Reading a nanobody interface on a cAMP-binding protein

The surface covered here is mostly beta strand, bordered by loops, the start of the chain and a small part of a helix. It belongs to a cAMP-binding protein from Rhodobacterales, and the binder is a 116-residue nanobody. All the structures and binding outcomes below are computed predictions, with nothing measured in a lab.

Target sequence: MAVFFNFKAGQTIYKASTMPDGAYIVHSGEVDLVSPGHMHLTTLHAGEIFGEIGQLLDERRTVNAIARTDCILTHVSSAVLTQKMEKVDPAIKGIIRALATRLTEANSTNEKIWSELQMYKSLT

Starting nanobody: QVQLVESGGGLVRTGGSLRLSCAASGSILSLNLVKWYRQAPGLQREWIATILPDGTTGYASSVEGRFTGSRENEETVYLYLNNLEPEDTAVYYCEVYDAFSRKSYWGQGTQVTVSS

Folding the sequences together gives this model.
């Protein structure tokens, strides 16, 4: 039985650097993913999963998740995700981990570039 | 081309049961969260059930305990309607958000009519 969580627009769902306790799926509404340096990364809609990267890599959350609108989420626990990953072909697990790592690195690179751009803009 | 086809509606008496189907070719149903809605005449569309890719389900309080969603296979999702009441009379829709195309797809609906 799915468990539903309600968030009001502007509420933080989780913060960067916290340990994951699973992932979320957007049931209704929209969620923003935002870097630790406050760069907007993407907006997620109903049906999309997030928070999976830290869980898959056994690492802390790399981004902030914030309700963009009033939204309802469903939670997928760490235990469920681990159980599902145990059933996956090892070659496919390797591909998933590689893609998750590359995405994390791309986000980090984009934030460094974005942060430098913000600094230049402030110097007039 | 994504097309969802609902079926299984009909006329039943109070206390009766129906099984609705939502079908689509390919993996769009199996990879994504599937929702069931209904719309009674003159009312707004109402969410009633959600089926996650792993088969876990959630329900609106108005139908919890009477309706059951399930996945049959990659291309078919069911909604079992039990202990039907006249108030359950509506057009029933399935909906899927395809994360790949970033679009929601709806079926044309299936009519459920519950008589006294």

Residues are numbered sequentially along each chain, not by an antibody scheme. Each candidate carries one mutation and is compared with the baseline, the best design so far.

Problem: What happens on changing the nanobody's lysine 35 to asparagine, in its first binding loop, CDR1?

Solution: The candidate is expected to be a much weaker binder. Lys35 lies against the target's His27 and hydrogen bonds to its backbone, whereas Asn35 yields no reliable docking. Asparagine can donate hydrogen bonds too, but is probably too short here.

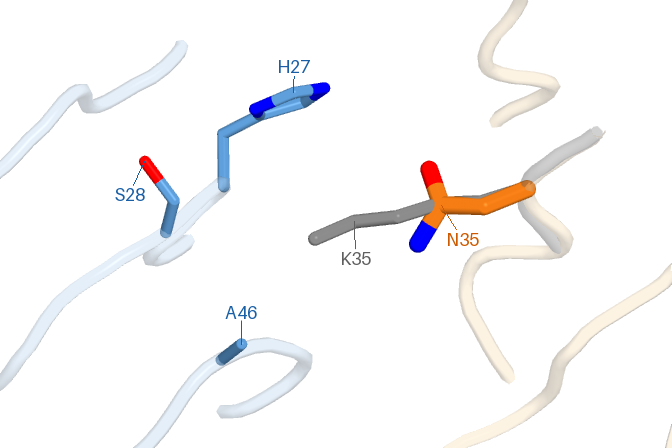
Lysine 35 to asparagine, overlaid on the baseline pose, with the old side chain gray, the new one orange and target His27, Ser28 and Ala46 blue. In every panel, a dashed line is a polar contact in that particular model; the text follows the consensus of the predictions, so the two can differ.

Problem: And lysine 35 to glutamine?

Solution: This also comes out far behind in the prediction. The His27 contacts give way to an uncertain placement, even though glutamine is longer than asparagine. Both amides lack lysine's full reach and positive charge, and either loss could matter.

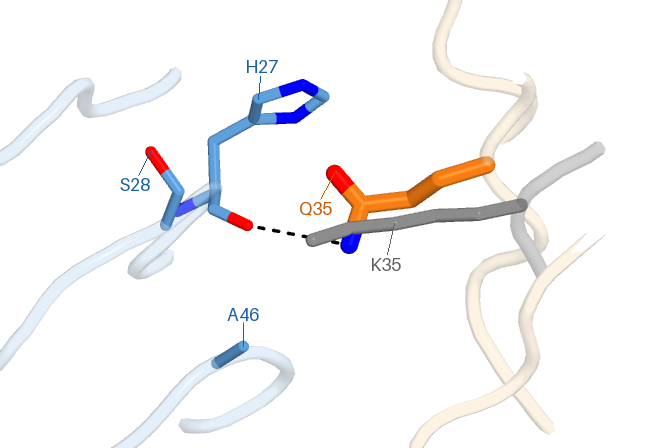
Lysine 35 to glutamine, beside target His27, Ser28 and Ala46.

Problem: How does alanine 99 to threonine, in CDR3, fare?

Solution: It is predicted to be advantageous. Ala99 only grazes the target's Glu48, while Thr99 rests against it. A slightly larger, branched side chain plausibly fills spare room, and its hydroxyl suits a polar neighborhood. Thr99 joins the baseline.

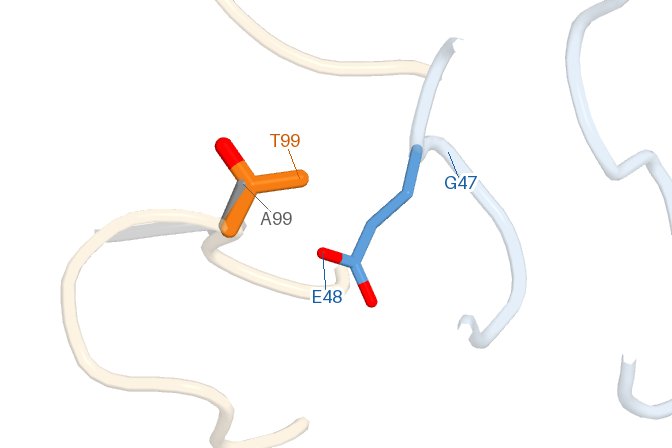
Alanine 99 to threonine, with target Gly47 and Glu48.

Problem: What does leucine 33 to threonine do in CDR1?

Solution: It makes a much poorer predicted binder. Leu33 sits against the target's Gly47, and with Thr33 no convincing complex emerges. Glycine has no side chain, so its partner must reach the backbone itself, which a shorter, more polar threonine may fail to do.

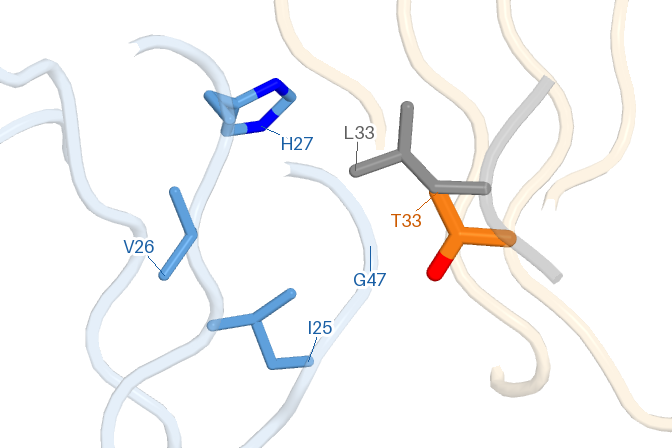
Leucine 33 to threonine, near target Ile25, Val26, His27 and Gly47.

Problem: What is the effect of arginine 102 to alanine, in CDR3?

Solution: The mutation is predicted to be very damaging. Arg102 forms a salt bridge with the target's Glu48. Alanine has neither the charge nor the length for that pairing, which may be why the nanobody is left without a dependable position.

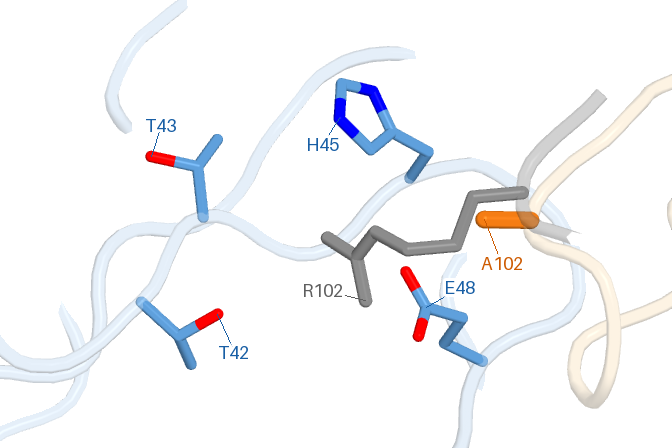
Arginine 102 to alanine, with target Thr42, Thr43, His45 and Glu48.

Problem: In CDR2, what comes of aspartate 54 to proline?

Solution: A far weaker binder is expected. Baseline Asp54 makes a salt bridge with Lys84 on a target helix, but the Pro54 complex cannot be modelled with confidence. Proline both removes the negative charge and constrains the backbone, and this candidate cannot separate those effects.

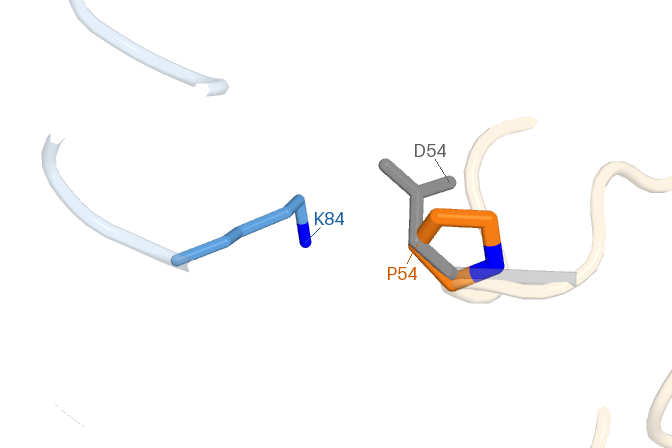
Aspartate 54 to proline, overlaid on the baseline pose beside target Lys84.

Problem: How does arginine 102 to glutamine compare with the baseline?

Solution: It falls well behind in the prediction. Arginine's salt bridge to the target's Glu48 is gone, and no trustworthy pose remains. Glutamine is fairly long and polar but neutral, suggesting that hydrogen-bonding ability alone is not enough.

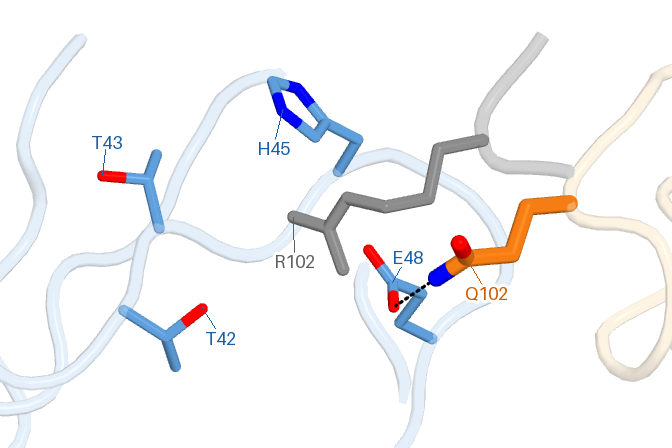
Arginine 102 to glutamine, facing target Thr42, Thr43, His45 and Glu48.

Problem: What about tyrosine 97 to glycine, also in CDR3?

Solution: The candidate is a poorer predicted binder. Tyr97 hydrogen bonds to the target's His45 and leans on His45, Ala46 and Glu48. Gly97 holds no consistent contact, although the nanobody's Leu33 newly meets target Ile25. Removing the side chain probably leaves this patch uncovered and may loosen the loop.

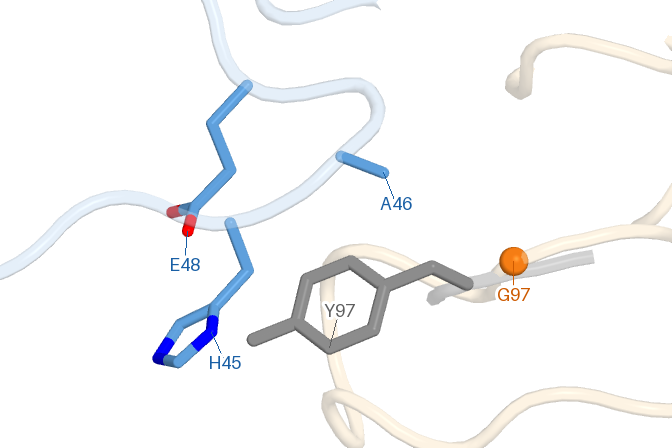
Tyrosine 97 to glycine, with target His45, Ala46 and Glu48.

Problem: What follows from glycine 58 to aspartate, in CDR2?

Solution: This is predicted to be highly damaging. Gly58 just brushes the target's Ala2 and Phe4, and Asp58 gives no credible docking. A charged group likely fits badly in a close, nonpolar spot, so a light contact need not mean spare room.

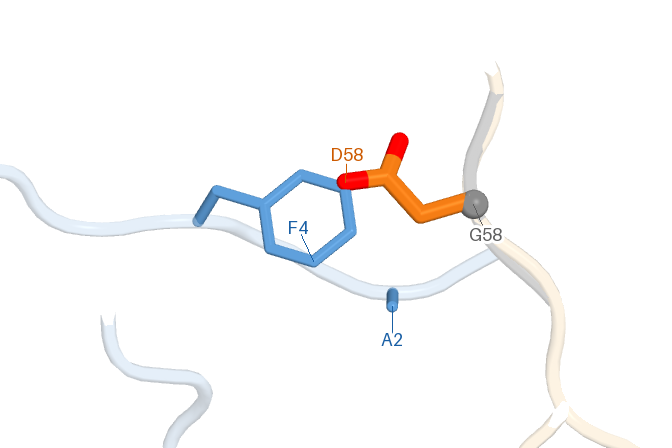
Glycine 58 to aspartate, overlaid on the baseline pose near target Ala2 and Phe4.

Problem: What does arginine 102 to tyrosine bring?

Solution: The result is a much poorer predicted binder. In place of arginine's salt bridge with target Glu48, there is no settled pose. Tyrosine offers size and a hydroxyl, but these apparently cannot substitute for a flexible, positively charged side chain.

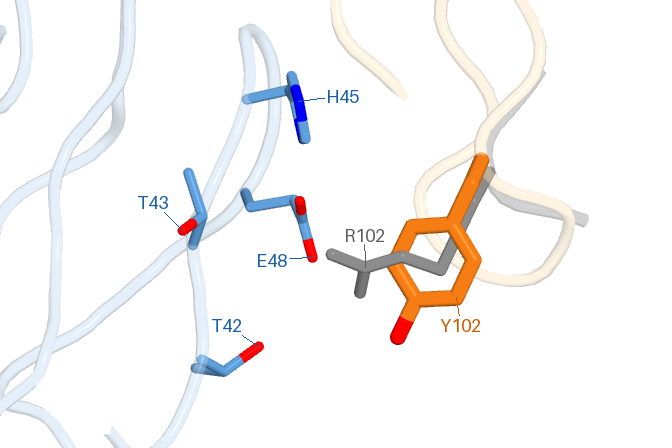
Arginine 102 to tyrosine, overlaid on the baseline pose with target Thr42, Thr43, His45 and Glu48.

Problem: How does leucine 52 to phenylalanine, in CDR2, turn out?

Solution: It is expected to be a stronger binder. Leu52 scarcely reaches the target's Ala2 and Thr74, whereas Phe52 presses against both and against Ile25. The broad ring seems to cover this largely nonpolar patch more fully. Phe52 is carried forward alongside Thr99.

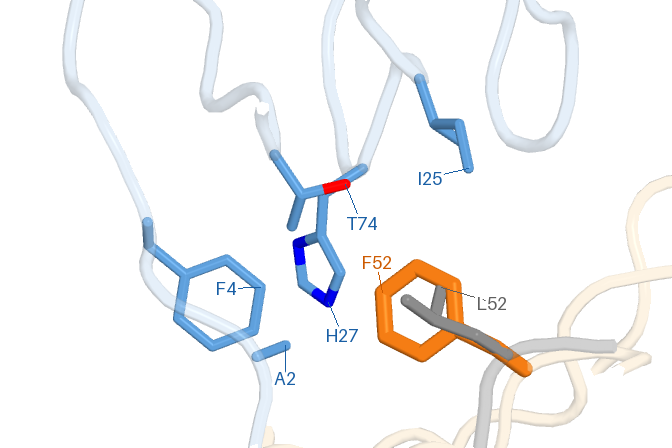
Leucine 52 to phenylalanine, among target Ala2, Phe4, Ile25, His27 and Thr74.

Problem: What happens with threonine 99 to glutamine?

Solution: The candidate comes out far behind in the prediction. Thr99 nestles against the target's Gly47 and Glu48, while Gln99 keeps no lasting contact and the nanobody shifts its pose. Since threonine also beats alanine, the site appears to suit a modest side chain, with glutamine too long.

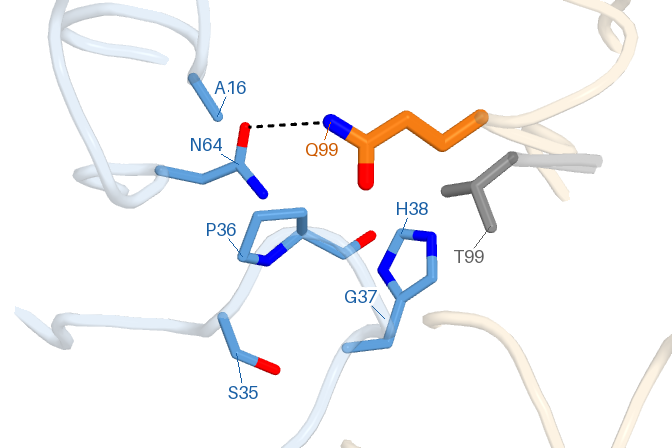
Threonine 99 to glutamine, with the old binder overlaid on the new pose near target Ser35, Pro36, Gly37 and His38.

Problem: What is the outcome of threonine 50 to arginine, in CDR2?

Solution: Predicted binding is much weaker. Thr50 touches and hydrogen bonds to the target's His27, but with Arg50 the placement becomes unreliable. The nanobody's Lys35 and Trp47 already surround that histidine, so a long, charged arginine probably crowds the site.

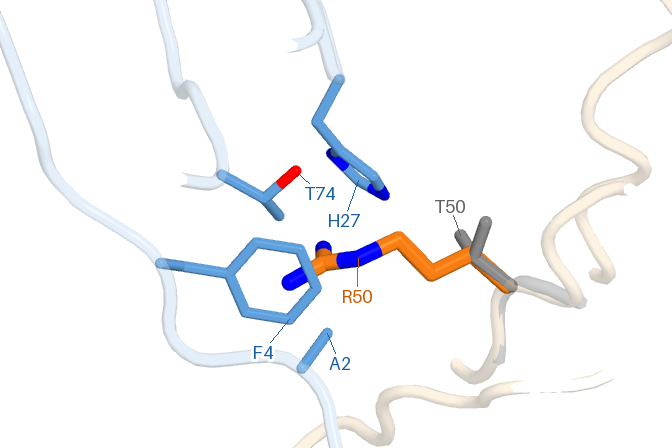
Threonine 50 to arginine, overlaid on the baseline pose with target Ala2, Phe4, His27 and Thr74.

Problem: And arginine 102 to phenylalanine?

Solution: The prediction puts it far behind. In the current baseline, Arg102 hydrogen bonds to the backbone of target Thr43. Phenylalanine's ring cannot make that bond, and no clear docking is found. Every replacement tried here loses the positive charge and fares badly, pointing to a need for arginine's charged, hydrogen-bonding tip.

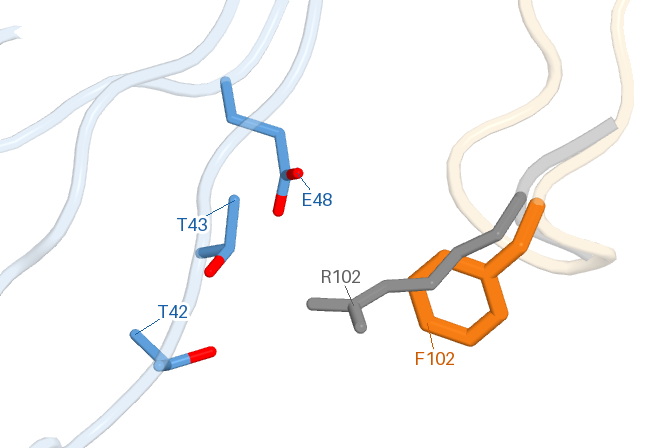
Arginine 102 to phenylalanine, overlaid on the baseline pose beside target Thr42, Thr43 and Glu48.

Problem: What does tyrosine 97 to proline do?

Solution: It gives a better predicted binder. Tyr97 contacts the target's His45 and Ala46, with a hydrogen bond to the histidine, while Pro97 touches only Ala46. Lost contacts do not explain a gain. Proline may steady CDR3 while keeping a foothold on the target, neither of which glycine would offer. Pro97 enters the baseline.

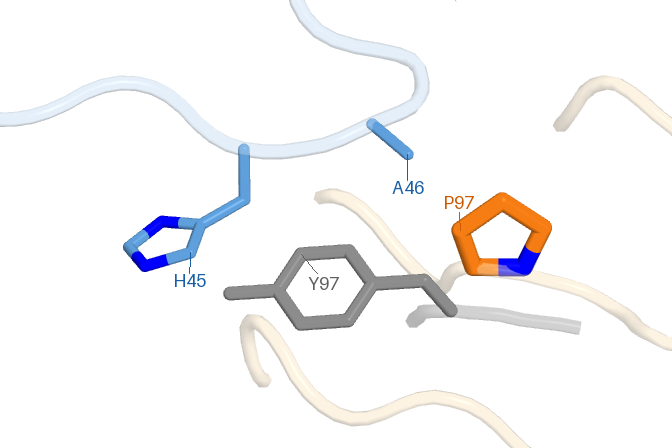
Tyrosine 97 to proline, next to target His45 and Ala46.

Problem: How does proline 97 to tryptophan fare?

Solution: It is expected to be a much weaker binder. Trp97 keeps proline's contact with target Ala46 and adds His45, so the contacts alone do not account for the drop. Its bulk, or the loss of proline's rigidity, may unsettle the loop. Pro97 stays.

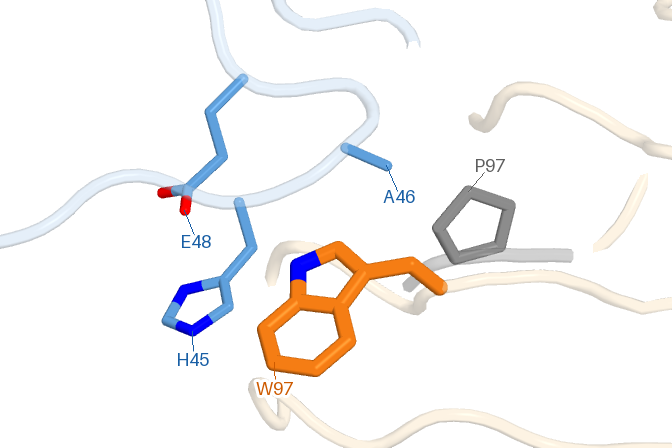
Proline 97 to tryptophan, with target His45, Ala46 and Glu48.

The best design overall combines alanine 99 to threonine, leucine 52 to phenylalanine and tyrosine 97 to proline. It comes out far ahead of the starting nanobody in the prediction, though confidence in its modelled interface is only moderate.

Final nanobody: QVQLVESGGGLVRTGGSLRLSCAASGSILSLNLVKWYRQAPGLQREWIATIFPDGTTGYASSVEGRFTGSRENEETVYLYLNNLEPEDTAVYYCEVPDTFSRKSYWGQGTQVTVSS

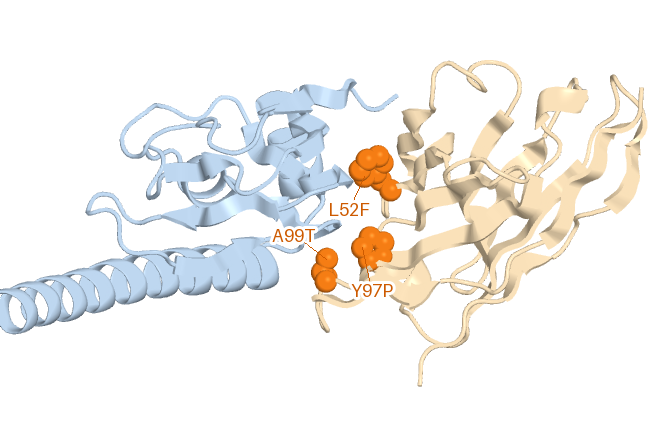
The whole final complex, with the target pale blue, the nanobody pale orange and the side chains that differ from the start as orange spheres.

So what does this target want from a binder? The predictions favor keeping a set of polar anchors. The nanobody's Lys35 and small, hydroxyl-bearing Thr50 hydrogen bond to target His27, and Asp54 pairs with target Lys84. In the final model, the nanobody's Arg102 bonds to target Thr42 and the Thr43 backbone while forming a salt bridge with Glu48. Framework Trp47 also meets target Phe4 and His27, and the nanobody's Thr57 pairs backbone to backbone with target Ala2, though neither position is tested.

Around these anchors, the predictions favor closely fitted side chains: nonpolar Leu33 over target Gly47, aromatic Phe52 over target Ala2, Ile25 and Thr74, compact Pro97 against target Ala46, and short, branched Thr99 beside target Gly47 and Glu48. They argue against giving up the nanobody's charges at 35, 54 and 102, introducing aspartate at 58 or arginine at 50, shortening 33 to threonine, lengthening 99 to glutamine, or using either glycine or tryptophan at 97.